User: What surface does this minibinder cover on its target, a DUF3828 domain-containing protein from Sphingomonas?

Target sequence: MKQALIALALIAAAPAPAGPAASAKAFVDSLYRPWIASLKRDSSADRTGYMPKDDESVYIPELSALLNKDQRISNRTGDVGVIDWVILCSCQDDGGLGYRVTIPVATAKTATAKVALSFGGKYDRTLTLKLMKLPAGWRIADVADTDMPSLLALLRKELRGKK

Starting binder: MTPEERRAYLAEKRRYVPRFDAALREIEAAVEAAGDADDRERFRIVFGIMKRWGGLYRAIYLALIESEDPALRRVGELLYERFDLRRPHRRR

Folding the sequences together gives this model.
Amino acid sequence: MKQALIALALIAAAPAPAGPAASAKAFVDSLYRPWIASLKRDSSADRTGYMPKDDESVYIPELSALLNKDQRISNRTGDVGVIDWVILCSCQDDGGLGYRVTIPVATAKTATAKVALSFGGKYDRTLTLKLMKLPAGWRIADVADTDMPSLLALLRKELRGKK
Amino acid sequence: MTPEERRAYLAEKRRYVPRFDAALREIEAAVEAAGDADDRERFRIVFGIMKRWGGLYRAIYLALIESEDPALRRVGELLYERFDLRRPHRRR
Repeated sequence: MKQALIALALIAAAPAPAGPAASAKAFVDSLYRPWIASLKRDSSADRTGYMPKDDESVYIPELSALLNKDQRISNRTGDVGVIDWVILCSCQDDGGLGYRVTIPVATAKTATAKVALSFGGKYDRTLTLKLMKLPAGWRIADVADTDMPSLLALLRKELRGKK
Repeated sequence: MTPEERRAYLAEKRRYVPRFDAALREIEAAVEAAGDADDRERFRIVFGIMKRWGGLYRAIYLALIESEDPALRRVGELLYERFDLRRPHRRR
């Protein structure tokens, strides 16, 4: 008797059409693709660059609120806030920005995205995005890079006790 | 970054990044429109514009440092102090 039945348990089933990894990847792509396309446009009618918003369409409510608080303090004092770089590229210069995303871990409610960033076609650094699935869709719950293990922790610490 | 390296960097940005020139023109116009505003108000105006343009931060403040307009140079120096001195290892 042939043992053709042994391999059937190898794949514990990524879900088919809205599988969490595929939908998490689609969310991350929805942040980067239009942004990177806008960086390449040369149009006299487009007087501002596009960037993903720092709001609840992108981040979970707590993270969005902390980013808004940092902005309010910066506006009030006239000083640079805690966030003095572009979060989603971990950069102050987006020239030649490219990306590739993988989703090594995903469940129905959470995912981890690794975003390999390149500048001028050369790999530079990888972001780790912690993602949460909310009723309205996927959101970024935290960001990490080489120099900052948690954006959420950084903002909580730096903004504690401030209005 | 040496002055020569800065000039080469800026020349490349002007040649290959059309939105860089647009951002600088907006900043220059806004500072001129502000008239006799003090350095704090100019800084607030310029930083607000920079944030809308996103990842042009370094290109902008390095260009402002070399501006012929003393008001823009002063803002560029304030930005450089805040960005490069506070987080030097975040440069790309």

Reply: Mostly loops rich in aspartate and glycine, notably target residues 42–47, 78–86 and 90–96. All structures and outcomes here are computed predictions, untested by experiment.

User: What does Arg87Tyr do in the binder's tail?

Reply: It is predicted to be neutral, so the starting design remains the reference. Arginine forms a salt bridge with target Asp84 and a hydrogen bond to the Val82 backbone. Tyrosine simply rests against Asp84, suggesting those polar links are dispensable here.

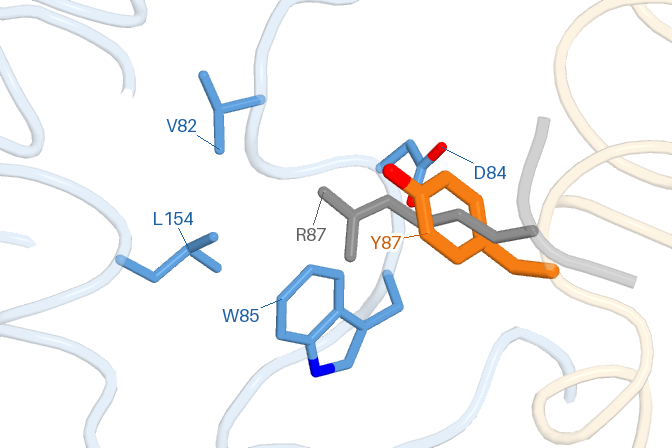
Arg87Tyr near target Val82, Asp84 and Trp85, with the old side chain gray, the new one orange and target residues blue. These views use one predicted model apiece and draw its polar contacts as dashes; the text goes by what most predictions agree on, which may be fewer bonds.

User: And Tyr9Phe, in helix 1?

Reply: This candidate ranks level with the reference and is not kept. Removing the hydroxyl costs a hydrogen bond to target Asp93 and leaves the ring only grazing it, so that bond seems to add little.

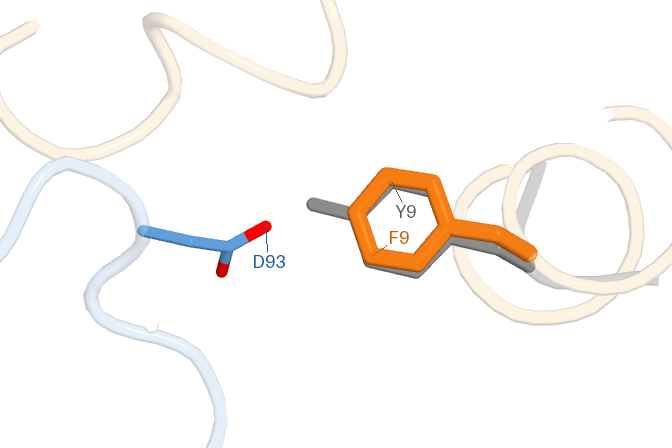
Tyr9Phe beside target Asp93.

User: How about Val17Ser, in the loop after helix 1, with Arg44Gln in helix 3?

Reply: The pair ranks far higher and becomes the reference. Ser17 brushes target Gly95, where valine has no stable contact. Gln44 lies against target Gly78, whereas arginine only skims Asn75. Binder Tyr16 also settles onto target Gly95 and Gly96. A closer fit to these loops may explain the gain, but neither replacement can be credited alone.

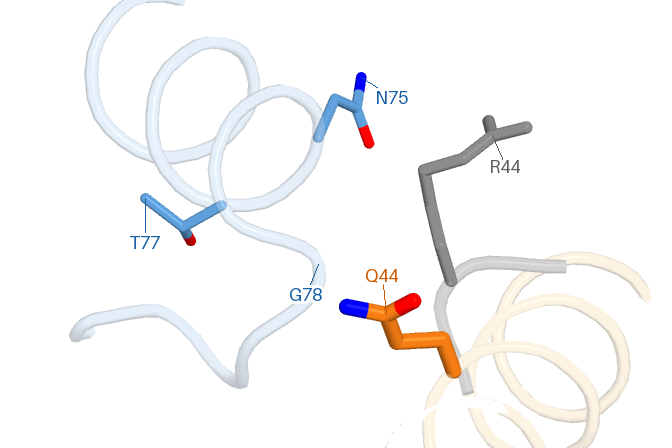
Arg44Gln near target Asn75, Thr77 and Gly78.

User: What happens with Gly55His, in the loop before helix 4?

Reply: It is a much poorer predicted binder. Glycine makes a backbone hydrogen bond with target Asp94. Histidine trades this for packing against Met51 and Asp94, and binder Tyr57 and Arg58 lose their backbone bonds to target Asp93. The added bulk probably disturbs a close approach.

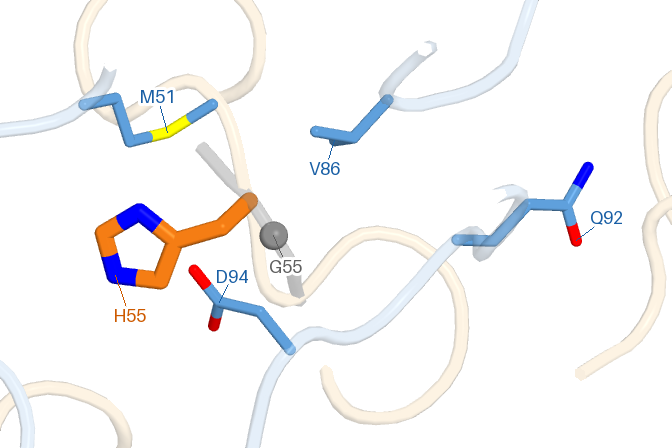
Gly55His among target Met51, Val86, Gln92 and Asp94.

User: What about Tyr16Glu, in helix 1?

Reply: It underperforms badly in silico. Tyrosine covers target Gly95, Gly96 and Gly120, while glutamate reaches only Gly95. Glycines leave the backbone exposed, which likely suits a flat ring better than a negative charge, especially near acidic residues.

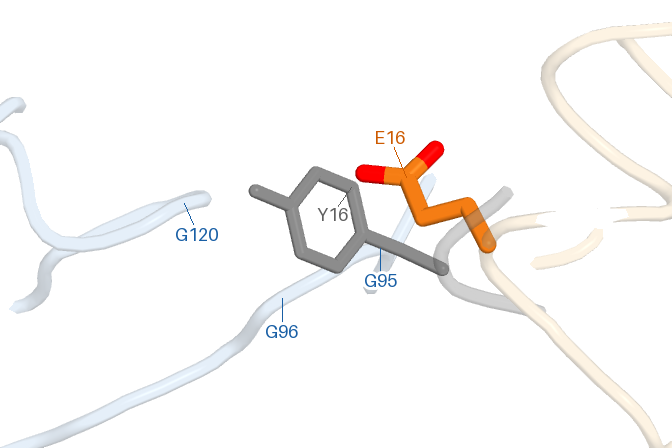
Tyr16Glu by target Gly95, Gly96 and Gly120.

User: And Glu26Asp in helix 2, together with Tyr61Arg in helix 4?

Reply: Together they are predicted to be neutral, and the reference stands. The shorter Asp26 loses the salt bridge to target Arg47, while Arg61 preserves tyrosine's hydrogen bond to target Gln92. Keeping that bond may be why such a different side chain is tolerated.

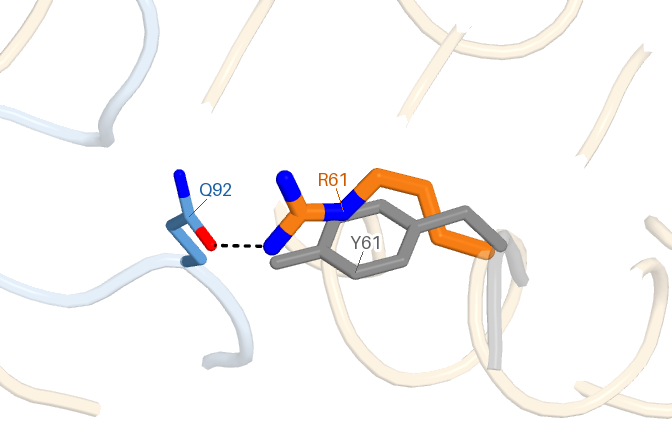
Tyr61Arg beside target Gln92.

User: How does Arg92Glu fare, at the binder's C-terminus?

Reply: It scores about the same and is set aside. Arginine makes only glancing contact with target Arg125, and glutamate leans on Phe119 instead. Charge seems to matter little at this chain end.

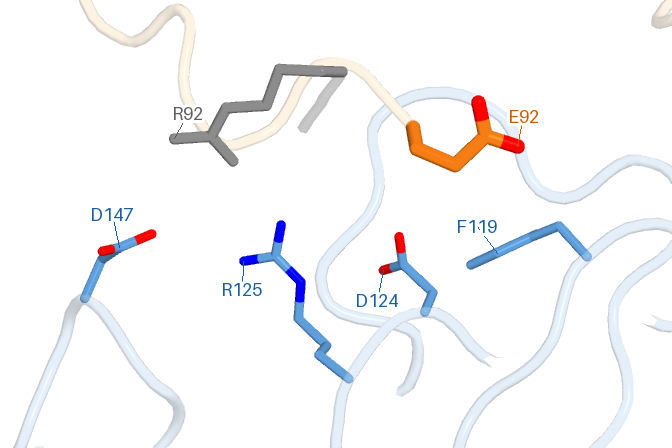
Arg92Glu near target Phe119, Asp124, Arg125 and Asp147.

User: What of Gly55Tyr with Leu56His, in the loop before helix 4?

Reply: The combination is predicted to be strongly deleterious. Tyr55 contacts target Val86 but gives up the backbone bond to Asp94. His56 packs against target Asp93 and hydrogen-bonds to Asp94, where leucine only grazes Gln92 and Asp93. Binder Tyr57 again loses its bond to target Asp93. The pattern resembles Gly55His and suggests crowding at 55, though His56 may contribute.

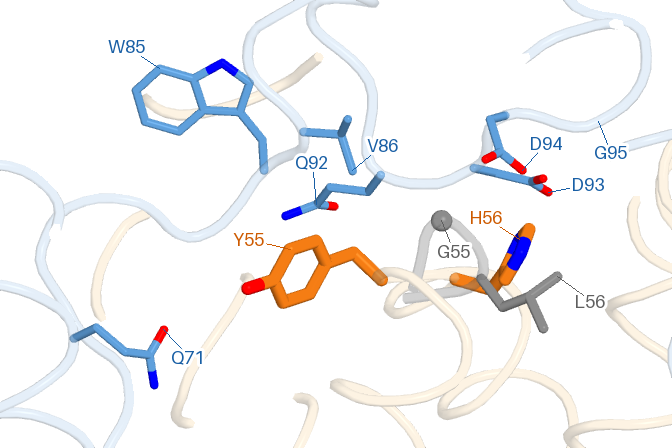
Gly55Tyr and Leu56His near target Val86, Gln92, Asp93 and Asp94.

User: And Arg82Lys, in helix 5?

Reply: The ranking hardly moves, so arginine stays. Lysine retains both the salt bridge to target Asp79 and the packing on Val80. Either long, positive side chain appears to serve.

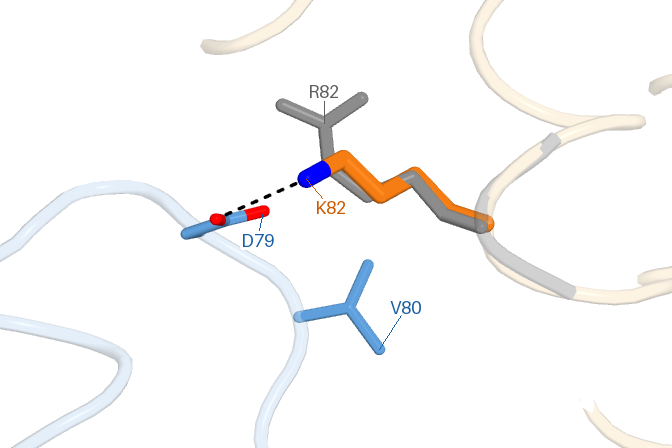
Arg82Lys beside target Asp79 and Val80.

User: What does Gln44Asn do in helix 3?

Reply: It scores far below the reference. Asparagine has the same amide but is one carbon shorter, and scarcely reaches target Gly78, on which glutamine rests. Binder Tyr57 and Arg58 also lose their backbone bonds to target Asp93. Glutamine's length may help seat the whole binder.

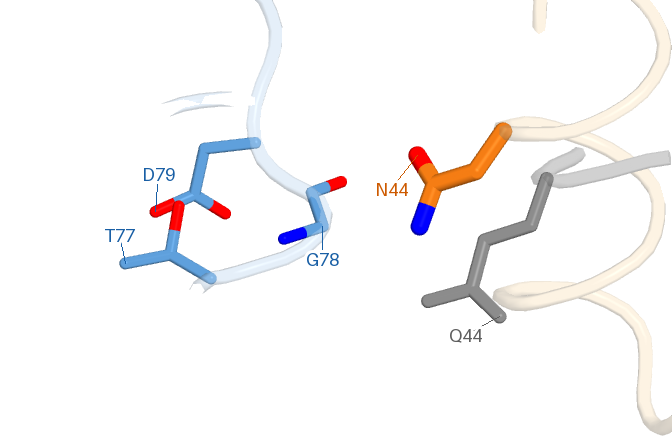
Gln44Asn near target Thr77, Gly78 and Asp79.

User: How about Tyr61Trp, in helix 4?

Reply: This candidate ranks much lower. Tryptophan loses tyrosine's hydrogen bond to target Gln92 and finds no lasting contact. The backbone bonds from binder residues 57–59 to target Asp93 disappear too. Since arginine keeps the Gln92 bond, a well-placed polar group probably matters more than an aromatic ring.

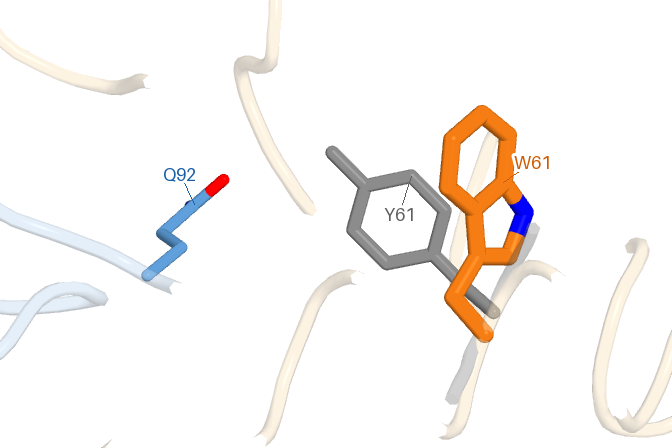
Tyr61Trp beside target Gln92.

User: And Ile60Thr, also in helix 4?

Reply: It outperforms the reference in silico and takes its place. Neither side chain steadily touches the target, so direct contacts do not explain this. In the tail, binder Arg87 gains a hydrogen bond to the target's Val82 backbone and binder Arg92 meets target Cys91, hinting at an indirect effect.

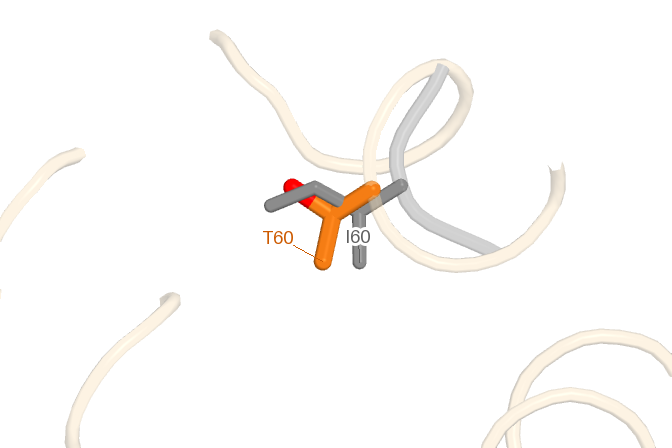
Ile60Thr, with no target residue close enough to be drawn.

User: What about Lys51Gln, in helix 3?

Reply: It is predicted to be neutral and is not carried forward. Lysine's hydrogen bond to target Asn75 gives way to faint contacts with Gln71 and Ser74, so the bond looks optional.

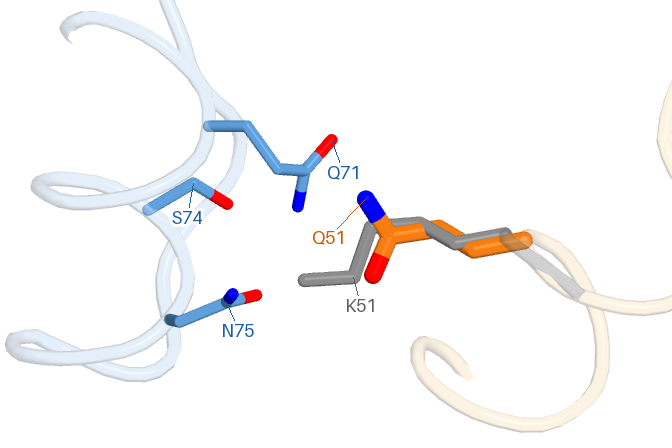
Lys51Gln near target Gln71, Ser74 and Asn75.

User: And Lys51Gln combined with Tyr57Asp, in helix 4?

Reply: That is a far poorer predicted binder, with no reliable placement on the target. In the reference, Tyr57 nestles against target Trp85, Val86 and Gln92 and makes backbone bonds to Gln92 and Asp93. Lys51Gln alone is neutral, which points to Tyr57Asp. It presumably removes hydrophobic packing while bringing negative charge to an acidic surface.

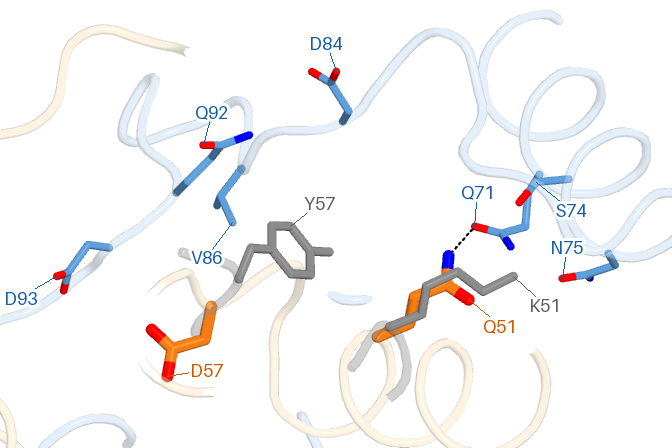
Tyr57Asp and Lys51Gln near target Asn75, Asp84, Val86, Gln92 and Asp93.

User: How does Lys51Gln do with Arg15Ala, in helix 1?

Reply: The pair ranks alongside the reference, which stays. Neither arginine nor alanine at 15 engages the target consistently, and Gln51 again gives up the bond to target Asn75 at no apparent cost.

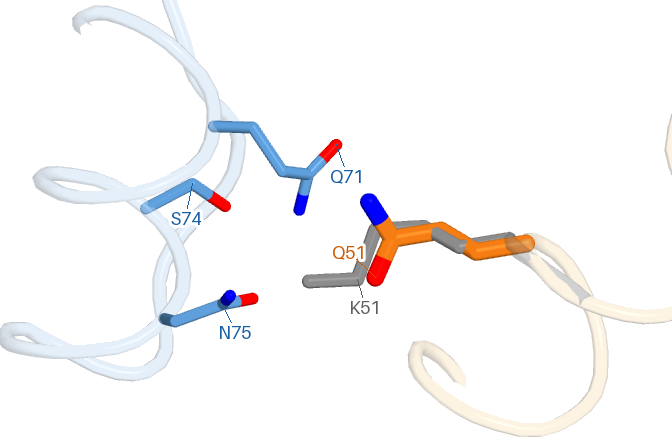
Lys51Gln beside target Gln71, Ser74 and Asn75.

User: Which design comes out best?

Reply: The one carrying Val17Ser, Arg44Gln and Ile60Thr. It ranks far above the start, with a confidently predicted interface.

Final binder: MTPEERRAYLAEKRRYSPRFDAALREIEAAVEAAGDADDRERFQIVFGIMKRWGGLYRATYLALIESEDPALRRVGELLYERFDLRRPHRRR

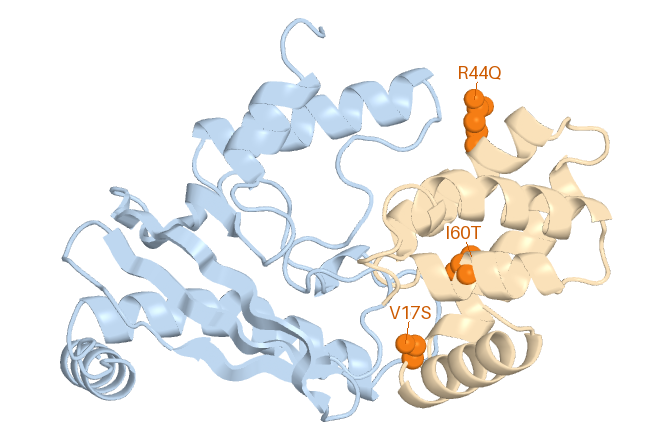
The final complex, with the target pale blue, the binder pale orange and side chains that differ from the start as orange spheres.

User: What does this target want from a binder?

Reply: The predictions favor close backbone pairing between binder residues 55–59 and target Gln92 through Asp94. That goes with glycine at binder position 55, tyrosine at 57 against target Trp85 and Val86, and a hydrogen-bonding tyrosine or arginine at 61. On either side, they favor an aromatic ring at 16 over the target's glycines and glutamine at 44 reaching Gly78. Ser17 and Thr60 belong to the best design, though their roles are unclear.

Lysine or arginine at 82 suits target Asp79, while positions 9, 15, 26, 51, 87 and 92 tolerate the replacements tried. The predictions argue against bulk at 55, acidic side chains at 16 or 57, shortening Gln44, and tryptophan at 61.